# Mutating a nanobody against a PAS domain-containing protein

The target is a PAS domain-containing protein from unclassified Elusimicrobiota: MIKNIQEYYRCILDNLTGGLVSVDLNGKVVYLNPMAGKILRLEADTCCTEMQYEKAFEAFPALKDVIRETIETGKCVRRAEISIMHANTPLVIGYSTMLVKNHEGTELGVTVIFQDISFVNKK

The starting nanobody, numbered sequentially rather than by an antibody scheme: QVQLVESGGGLVRTGGSLRLSCAASGSSFSSLPRKWYRQAPGLQREWIATIISDGSAEYASSVEGRFTGSRENEETVYLYLNNLEPEDTAVYYCEVFVFSERRSYWGQGTQVTVSS

Predicted structure:
Amino acid sequence: MIKNIQEYYRCILDNLTGGLVSVDLNGKVVYLNPMAGKILRLEADTCCTEMQYEKAFEAFPALKDVIRETIETGKCVRRAEISIMHANTPLVIGYSTMLVKNHEGTELGVTVIFQDISFVNKK
Amino acid sequence: QVQLVESGGGLVRTGGSLRLSCAASGSSFSSLPRKWYRQAPGLQREWIATIISDGSAEYASSVEGRFTGSRENEETVYLYLNNLEPEDTAVYYCEVFVFSERRSYWGQGTQVTVSS
Repeated sequence: MIKNIQEYYRCILDNLTGGLVSVDLNGKVVYLNPMAGKILRLEADTCCTEMQYEKAFEAFPALKDVIRETIETGKCVRRAEISIMHANTPLVIGYSTMLVKNHEGTELGVTVIFQDISFVNKK
Repeated sequence: QVQLVESGGGLVRTGGSLRLSCAASGSSFSSLPRKWYRQAPGLQREWIATIISDGSAEYASSVEGRFTGSRENEETVYLYLNNLEPEDTAVYYCEVFVFSERRSYWGQGTQVTVSS
């Protein structure tokens, strides 16, 4: 039985099959779901919440740049791709960006959803 | 409308220290993060520190433990550079992003040169 709708929303995000990271307008990481950690190969005890995104994603310059551009321009992209090299392992990341707004239309932050699509690009 | 001025750069020997300052004028920035970047010749601009409104700071791994940021007041932040190495030679920039304008403001930069 779902007794707290906020807990249910958290569970939805935790069970996504794609990666999700959300950052507020001051650059603080608000949320990073388990799949994002798996795709980025973060160590199991790594906690990025409350960090500045530049620090949290220091090893992933392309993702850091996507976050920065979304915050600075407010322009979102759909179904874009970036290729990165992390720890000598090539990754191809498909991603989309969105703004997080409250009910009054006030911007609260930005979100990047992404997937490892390296197998698709090996054709 | 928003102006940022960095100062405090100079020539120091390896192991030396400097204090950089970033003064903002034009509007209140007390709630906005103040960021430090540096750019060595021929390289891309590199993020090194973010100082948030409560004075706490986060640092790039390349400088953590050696550099310390602090906020003096709403207008002025400092970056203390300790145990400097020749690889720290760069122009150091201060930046603030003003969300209501969707615009980054940068200072002119201050040169730090670390000699062997």

Every structure and binding outcome here is a computed prediction, not a measurement.

## CDR1 and CDR3

Round 1. Would S31Y/R102Y be considered an affinity-maturing change to the starting nanobody?

Prediction: No, it erodes affinity severely. In the template, meaning the best design so far, Ser31 only grazes target Asn26. Binder Arg102 hydrogen-bonds to the target's Ile71 backbone, rests against Thr73 and Gly74, and forms a salt bridge with Glu107. The variant cannot be placed reliably. Losing arginine's contacts is a plausible cause, but the mutations are not separated.

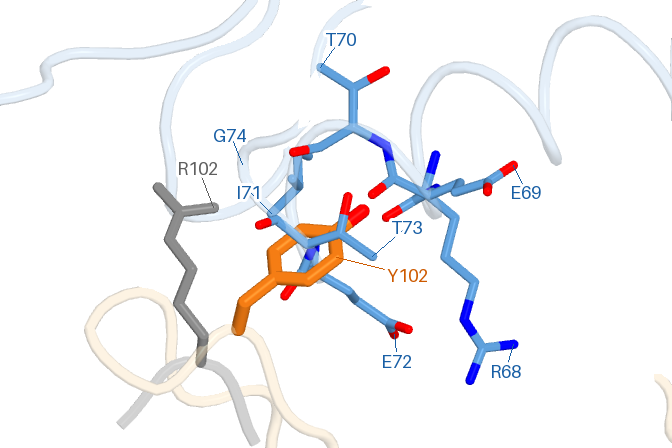
R102Y overlaid on the earlier pose, with the old side chain gray, the new one orange and target residues Arg68 through Gly74 blue. Only one of the repeated predictions is pictured each time, with dashes for its possible hydrogen bonds; the text goes by what most predictions agree on, which may be fewer bonds.

Round 2. Does F97S/S104D bring about stronger binding than the template's?

Prediction: No, binding weakens greatly. Binder Phe97 lies against target Ile71 and Glu72, and binder Ser104 hydrogen-bonds to that glutamate. Again, no dependable pose emerges. Removing a hydrophobic ring and placing an acid near Glu72 could each contribute.

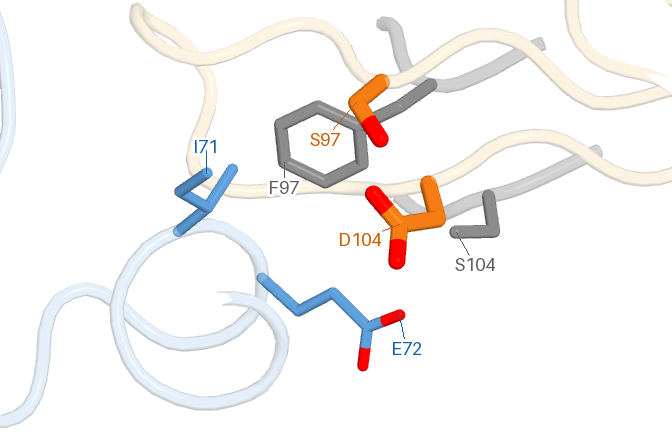
F97S/S104D beside target Ile71 and Glu72.

Round 3. Should I prioritize F99K when choosing which binders to make?

Prediction: Yes, prioritize it; expected binding rises. Phe99 in CDR3 touches target Leu25 and Glu107. Lysine keeps the Leu25 contact and adds a hydrogen bond to target Asn26, so its hydrocarbon stem and polar tip seem to suit this mixed surface. F99K joins the template.

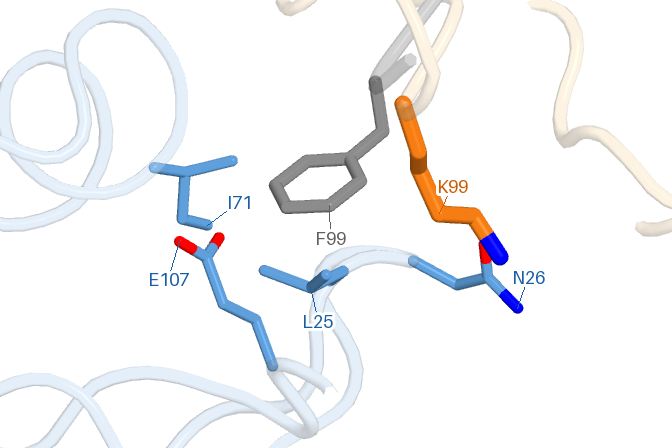
F99K with target Leu25, Asn26, Ile71 and Glu107.

Round 4. Would F97L be a gain or a loss for binding?

Prediction: Neither one. The ring's packing against target Ile71 and Glu72 gives way to faint contact with Leu25 and Ile71. Binder Trp106 now meets target Arg68, which may compensate. The template keeps Phe97.

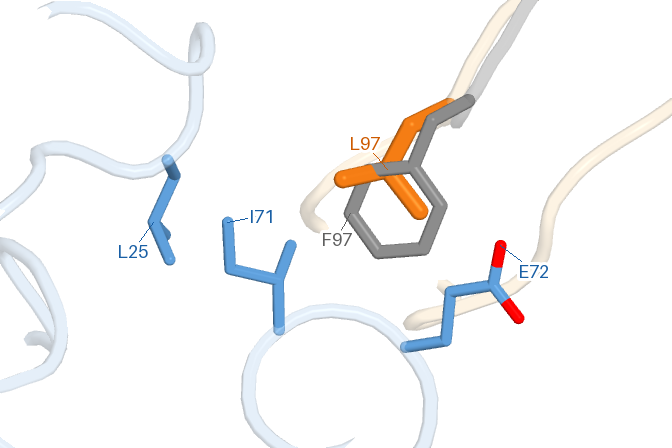
F97L near target Leu25, Ile71 and Glu72.

## CDR2 and target Gln52

Round 5. Is the T50H/E58H variant predicted to strengthen or weaken binding?

Prediction: It weakens binding sharply. Both histidines still touch target Gln52, and His50 adds a hydrogen bond to it. However, binder Glu58's contacts with target Met51 and the Gln52 backbone disappear. Binder Tyr59 and Ser61 lose their bonds to target Lys55, and binder Pro33 leaves target Asn26. The rings may together shift this face of the nanobody.

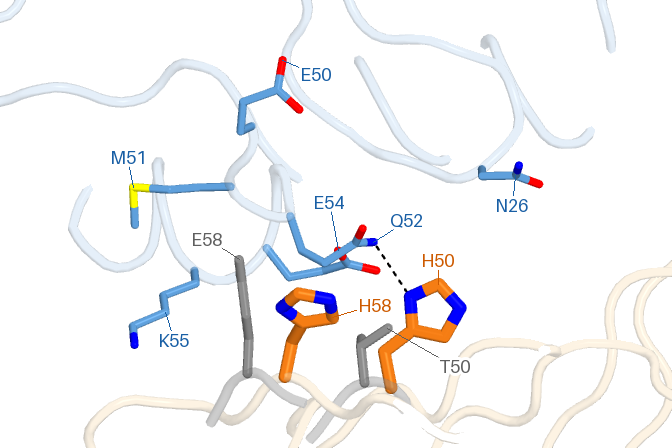
T50H/E58H with target Met51, Gln52, Glu54 and Lys55.

## CDR3 at the end of a target helix

Round 6. Does R102K confer improved recognition of the target?

Prediction: No, recognition worsens. Lysine retains the hydrogen bond to the target's Ile71 backbone and the Glu107 salt bridge, but leans on Glu107 instead of Glu72, Thr73 and Gly74. Positive charge alone appears insufficient.

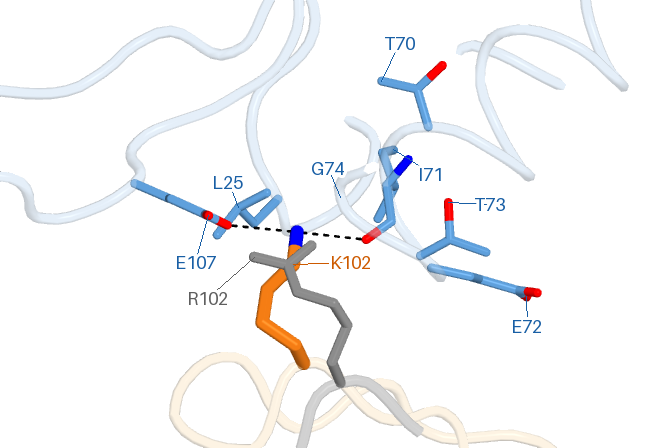
R102K beside target Ile71 through Gly74 and Glu107.

Round 7. Would R102Q count as an affinity-maturing change?

Prediction: No, affinity stays about flat. Glutamine gives up the salt bridge to target Glu107, yet bonds to the Ile71 and Glu72 backbone and lies against Glu72 and Thr73. Set beside lysine, this suggests that fitting the helix end matters more than pairing charges. Arg102 stays in the template.

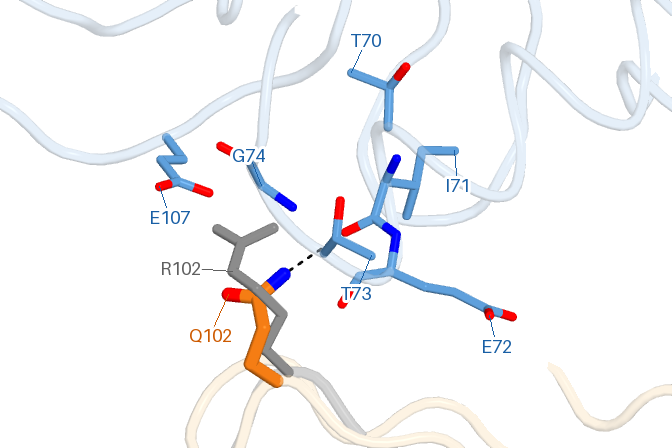
R102Q with target Ile71, Glu72, Thr73 and Glu107.

Round 8. Does S104Y bring about stronger binding than the template's?

Prediction: Yes, stronger binding results. Serine's hydrogen bond to target Glu72 is replaced by a ring lying against Arg68 and Glu72, whose long side chains probably offer a useful packing surface. Binder Phe97 loses its Glu72 contact, but binder Glu95 no longer sits close to that like charge, and binder Lys35 gains packing against target Glu54. S104Y is carried forward.

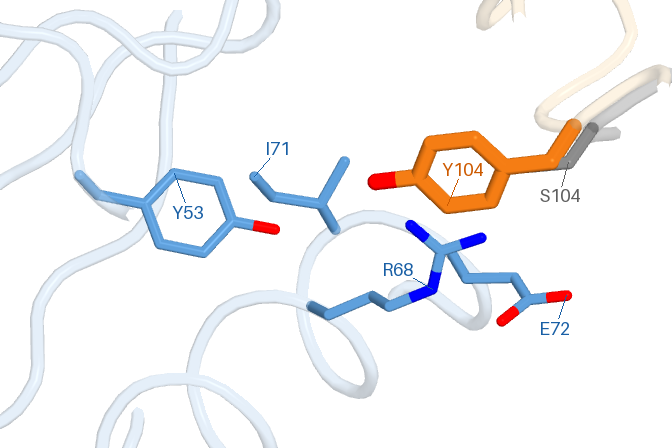
S104Y among target Tyr53, Arg68, Ile71 and Glu72.

Round 9. Should I put Y104G high on my list to make?

Prediction: No, deprioritize it; expected binding falls. With no side chain, glycine cannot cover target Arg68 and Glu72. Binder Glu95 is again near Glu72, and binder Lys35 loses its packing against target Glu54. This reversal supports a role for the ring.

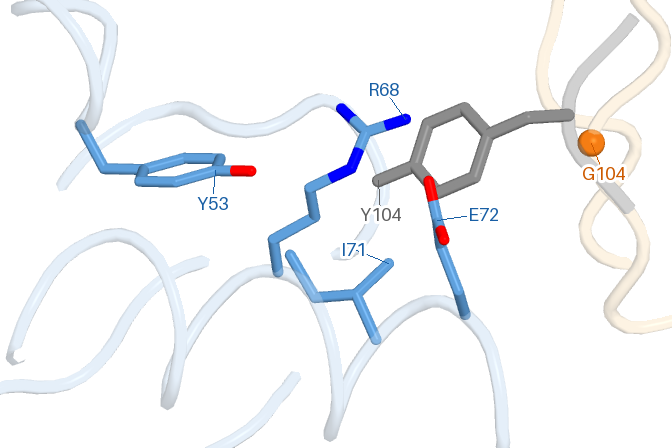
Y104G opposite target Arg68, Ile71 and Glu72.

## Around target Gln52, Glu54 and Arg68

Round 10. Would T50D be a gain or a loss for binding?

Prediction: A loss. Aspartate keeps threonine's contact with target Gln52 and adds a hydrogen bond, but brings negative charge close to target Glu54. Repulsion probably outweighs the bond. As in the histidine variant, a new bond from this position comes with no overall benefit.

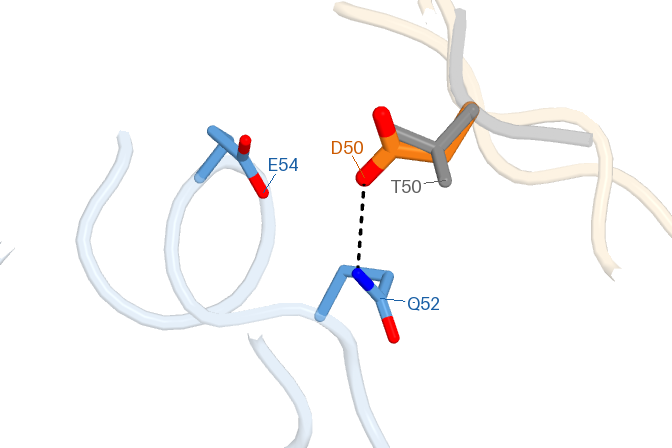
T50D next to target Gln52 and Glu54.

Round 11. Is I52N/Y104F predicted to strengthen or weaken binding?

Prediction: It strengthens binding. Where binder Ile52 simply touches target Gln52, asparagine forms a hydrogen bond, a natural pairing of amides. Binder Phe104 keeps tyrosine's contacts with target Arg68 and Glu72 and also reaches hydrophobic Ile71. Either mutation could account for the gain, and both enter the template.

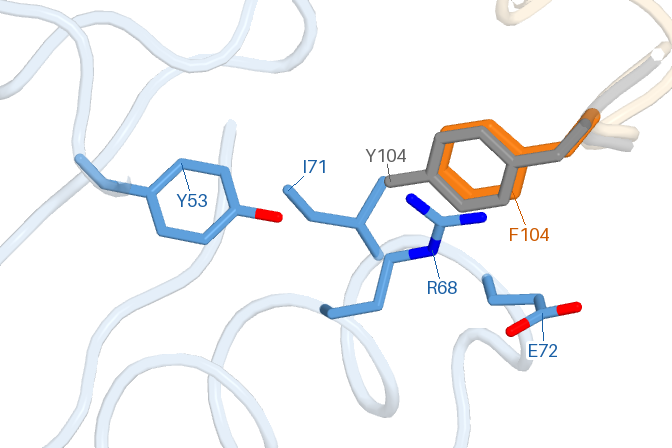
Y104F with target Tyr53, Arg68, Ile71 and Glu72.

Round 12. Does K35R confer improved recognition?

Prediction: No; recognition is essentially unaffected. Arginine preserves lysine's hydrogen bond to target Gln52 and its packing and salt bridge with Glu54. It adds a bond to the target's Asn26 backbone, while binder Tyr37 loses its bond to Glu54, perhaps an even trade. Lys35 is retained.

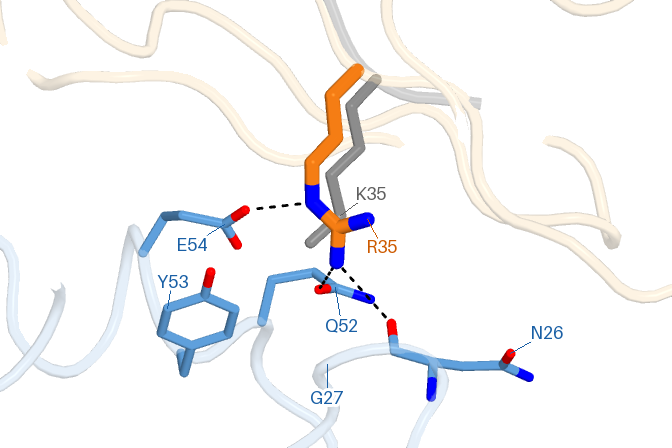
K35R near target Asn26, Gln52 and Glu54.

## The CDR3 face and CDR1's Pro33

Round 13. Would R102K be affinity-maturing in the updated template?

Prediction: No, it erodes affinity. This time lysine holds only the salt bridge to target Glu107, losing both the Ile71 backbone bond and the packing along Glu72 to Gly74. That again points to the value of fitting the helix end.

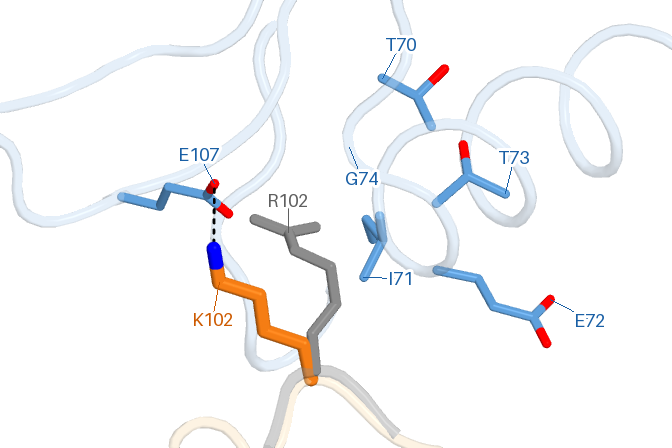
R102K alongside target Thr70 through Gly74 and Glu107.

Round 14. Does P33N/F104I produce stronger binding than the template's?

Prediction: No, binding weakens. Asn33 exchanges proline's packing against target Asn26 for a bond to its backbone. Ile104 touches target Glu72 but misses Arg68 and Ile71. Binder Lys35 and Asn52 also lose their bonds to target Gln52. The cost cannot be assigned to either mutation alone.

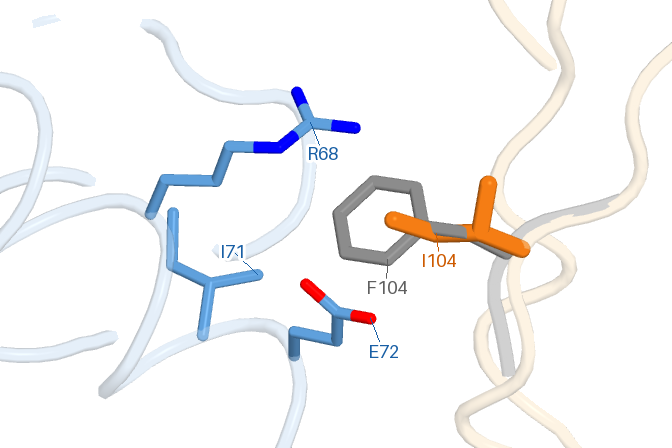
F104I facing target Arg68, Ile71 and Glu72.

Round 15. Should I prioritize making R102G/F104I?

Prediction: No, deprioritize it; expected binding falls steeply. Gly102 sustains none of arginine's contacts, and Ile104 again reaches only target Glu72. Binder Lys99 loses its bond to target Asn26, and binder Glu95 ends up near the like charge of Glu72. Together the mutations seem to loosen much of CDR3.

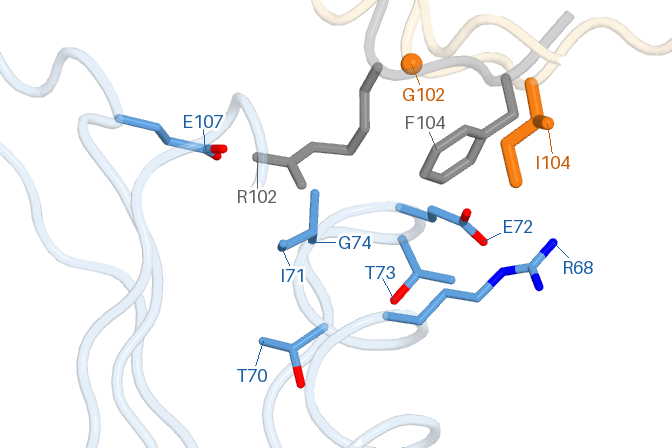
R102G/F104I with target Arg68, Thr70 through Gly74, and Glu107.

Round 16. Would P33E/E95P be a gain or a loss?

Prediction: A large loss of binding. Glu33 still touches target Asn26 and gains a salt bridge to Lys28 and a hydrogen bond to Gln52. Pro95, however, abandons the salt bridge to target Arg68, which also loses its bond with binder Tyr37. Those losses, or backbone strain from proline, may outweigh the new contacts, although neither mutation is tested alone.

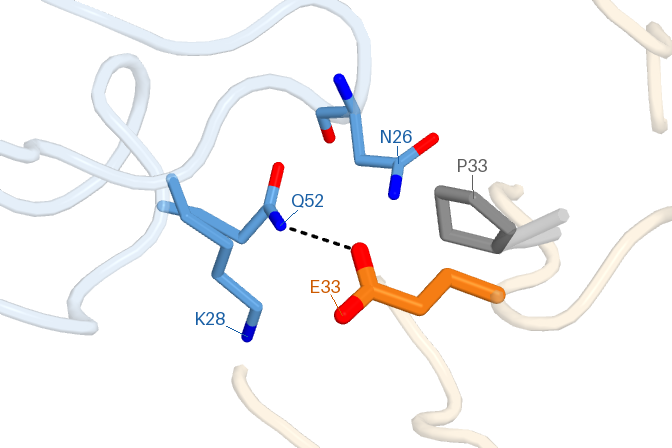
P33E among target Asn26, Lys28 and Gln52.

Round 17. Is F104H predicted to strengthen or weaken binding?

Prediction: It weakens binding. Histidine touches and hydrogen-bonds to target Glu72 but lacks phenylalanine's contacts with Arg68 and Ile71. Binder Glu95 loses its Arg68 salt bridge, and binder Asn52 its bond to target Gln52. A smaller, more polar ring apparently covers this patch less well.

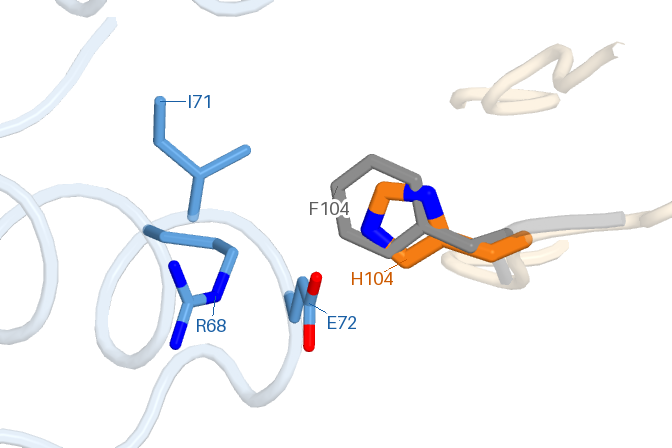
F104H beside target Arg68, Ile71 and Glu72.

Round 18. Does R102T improve recognition of the target?

Prediction: No, recognition worsens. Threonine merely brushes target Ile71 and Glu72. It is probably too short to reproduce arginine's backbone bond and packing, and it has no charge to pair with target Glu107.

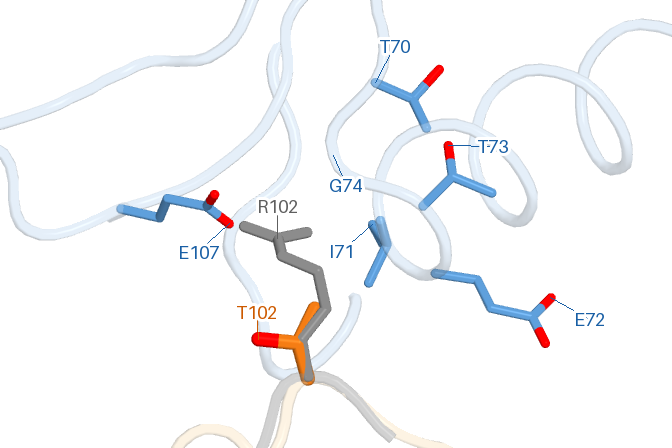
R102T near target Ile71, Glu72 and Glu107.

Round 19. Would R102E be considered an affinity-maturing change?

Prediction: No, it erodes affinity drastically. Arginine's contacts vanish, a negative charge sits near target Glu107, and binder Lys99 loses its bond to target Asn26. Since similarly sized glutamine is tolerated in an earlier template, the likely problems are glutamate's charge and its inability to donate hydrogen bonds.

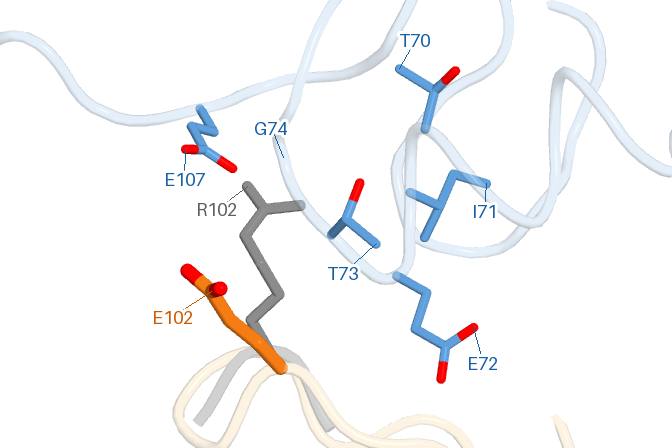
R102E with target Thr70 through Gly74 and Glu107.

## What this target wants from a binder

The best design carries I52N/F99K/S104F. Its interface is modelled with confidence, and it is predicted to bind far better than the starting nanobody.

Its sequence: QVQLVESGGGLVRTGGSLRLSCAASGSSFSSLPRKWYRQAPGLQREWIATINSDGSAEYASSVEGRFTGSRENEETVYLYLNNLEPEDTAVYYCEVFVKSERRFYWGQGTQVTVSS

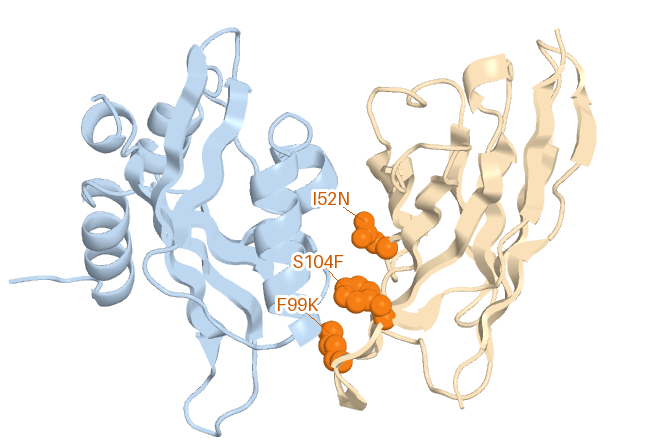
The final complex, with the target pale blue, the binder pale orange and side chains that differ from the start as orange spheres.

The predictions favor a CDR3 that fits closely along target Arg68 to Gly74. Binder position 104 does best with phenylalanine or tyrosine. Position 102 favors a long hydrogen-bond donor that also packs against the helix end: arginine, with glutamine about equal where tried. Lysine suits position 99 beside target Leu25 and Asn26, while position 97 accepts phenylalanine or leucine.

Elsewhere, the favored design pairs binder Glu95 with target Arg68 and a positive residue at binder position 35 with target Glu54. Binder Thr50, Asn52 and Glu58 surround target Gln52, and binder Pro33 rests on target Asn26. The binder's Tyr37, Trp47, Tyr59, Ser61 and Glu64 also make contacts, but their preferences are untested.

The predictions argue against acids at binder positions 50 and 102, lysine or short residues at 102, glycine or histidine at 104, and paired histidines at 50 and 58. They also discourage trading established packing for an extra hydrogen bond or salt bridge.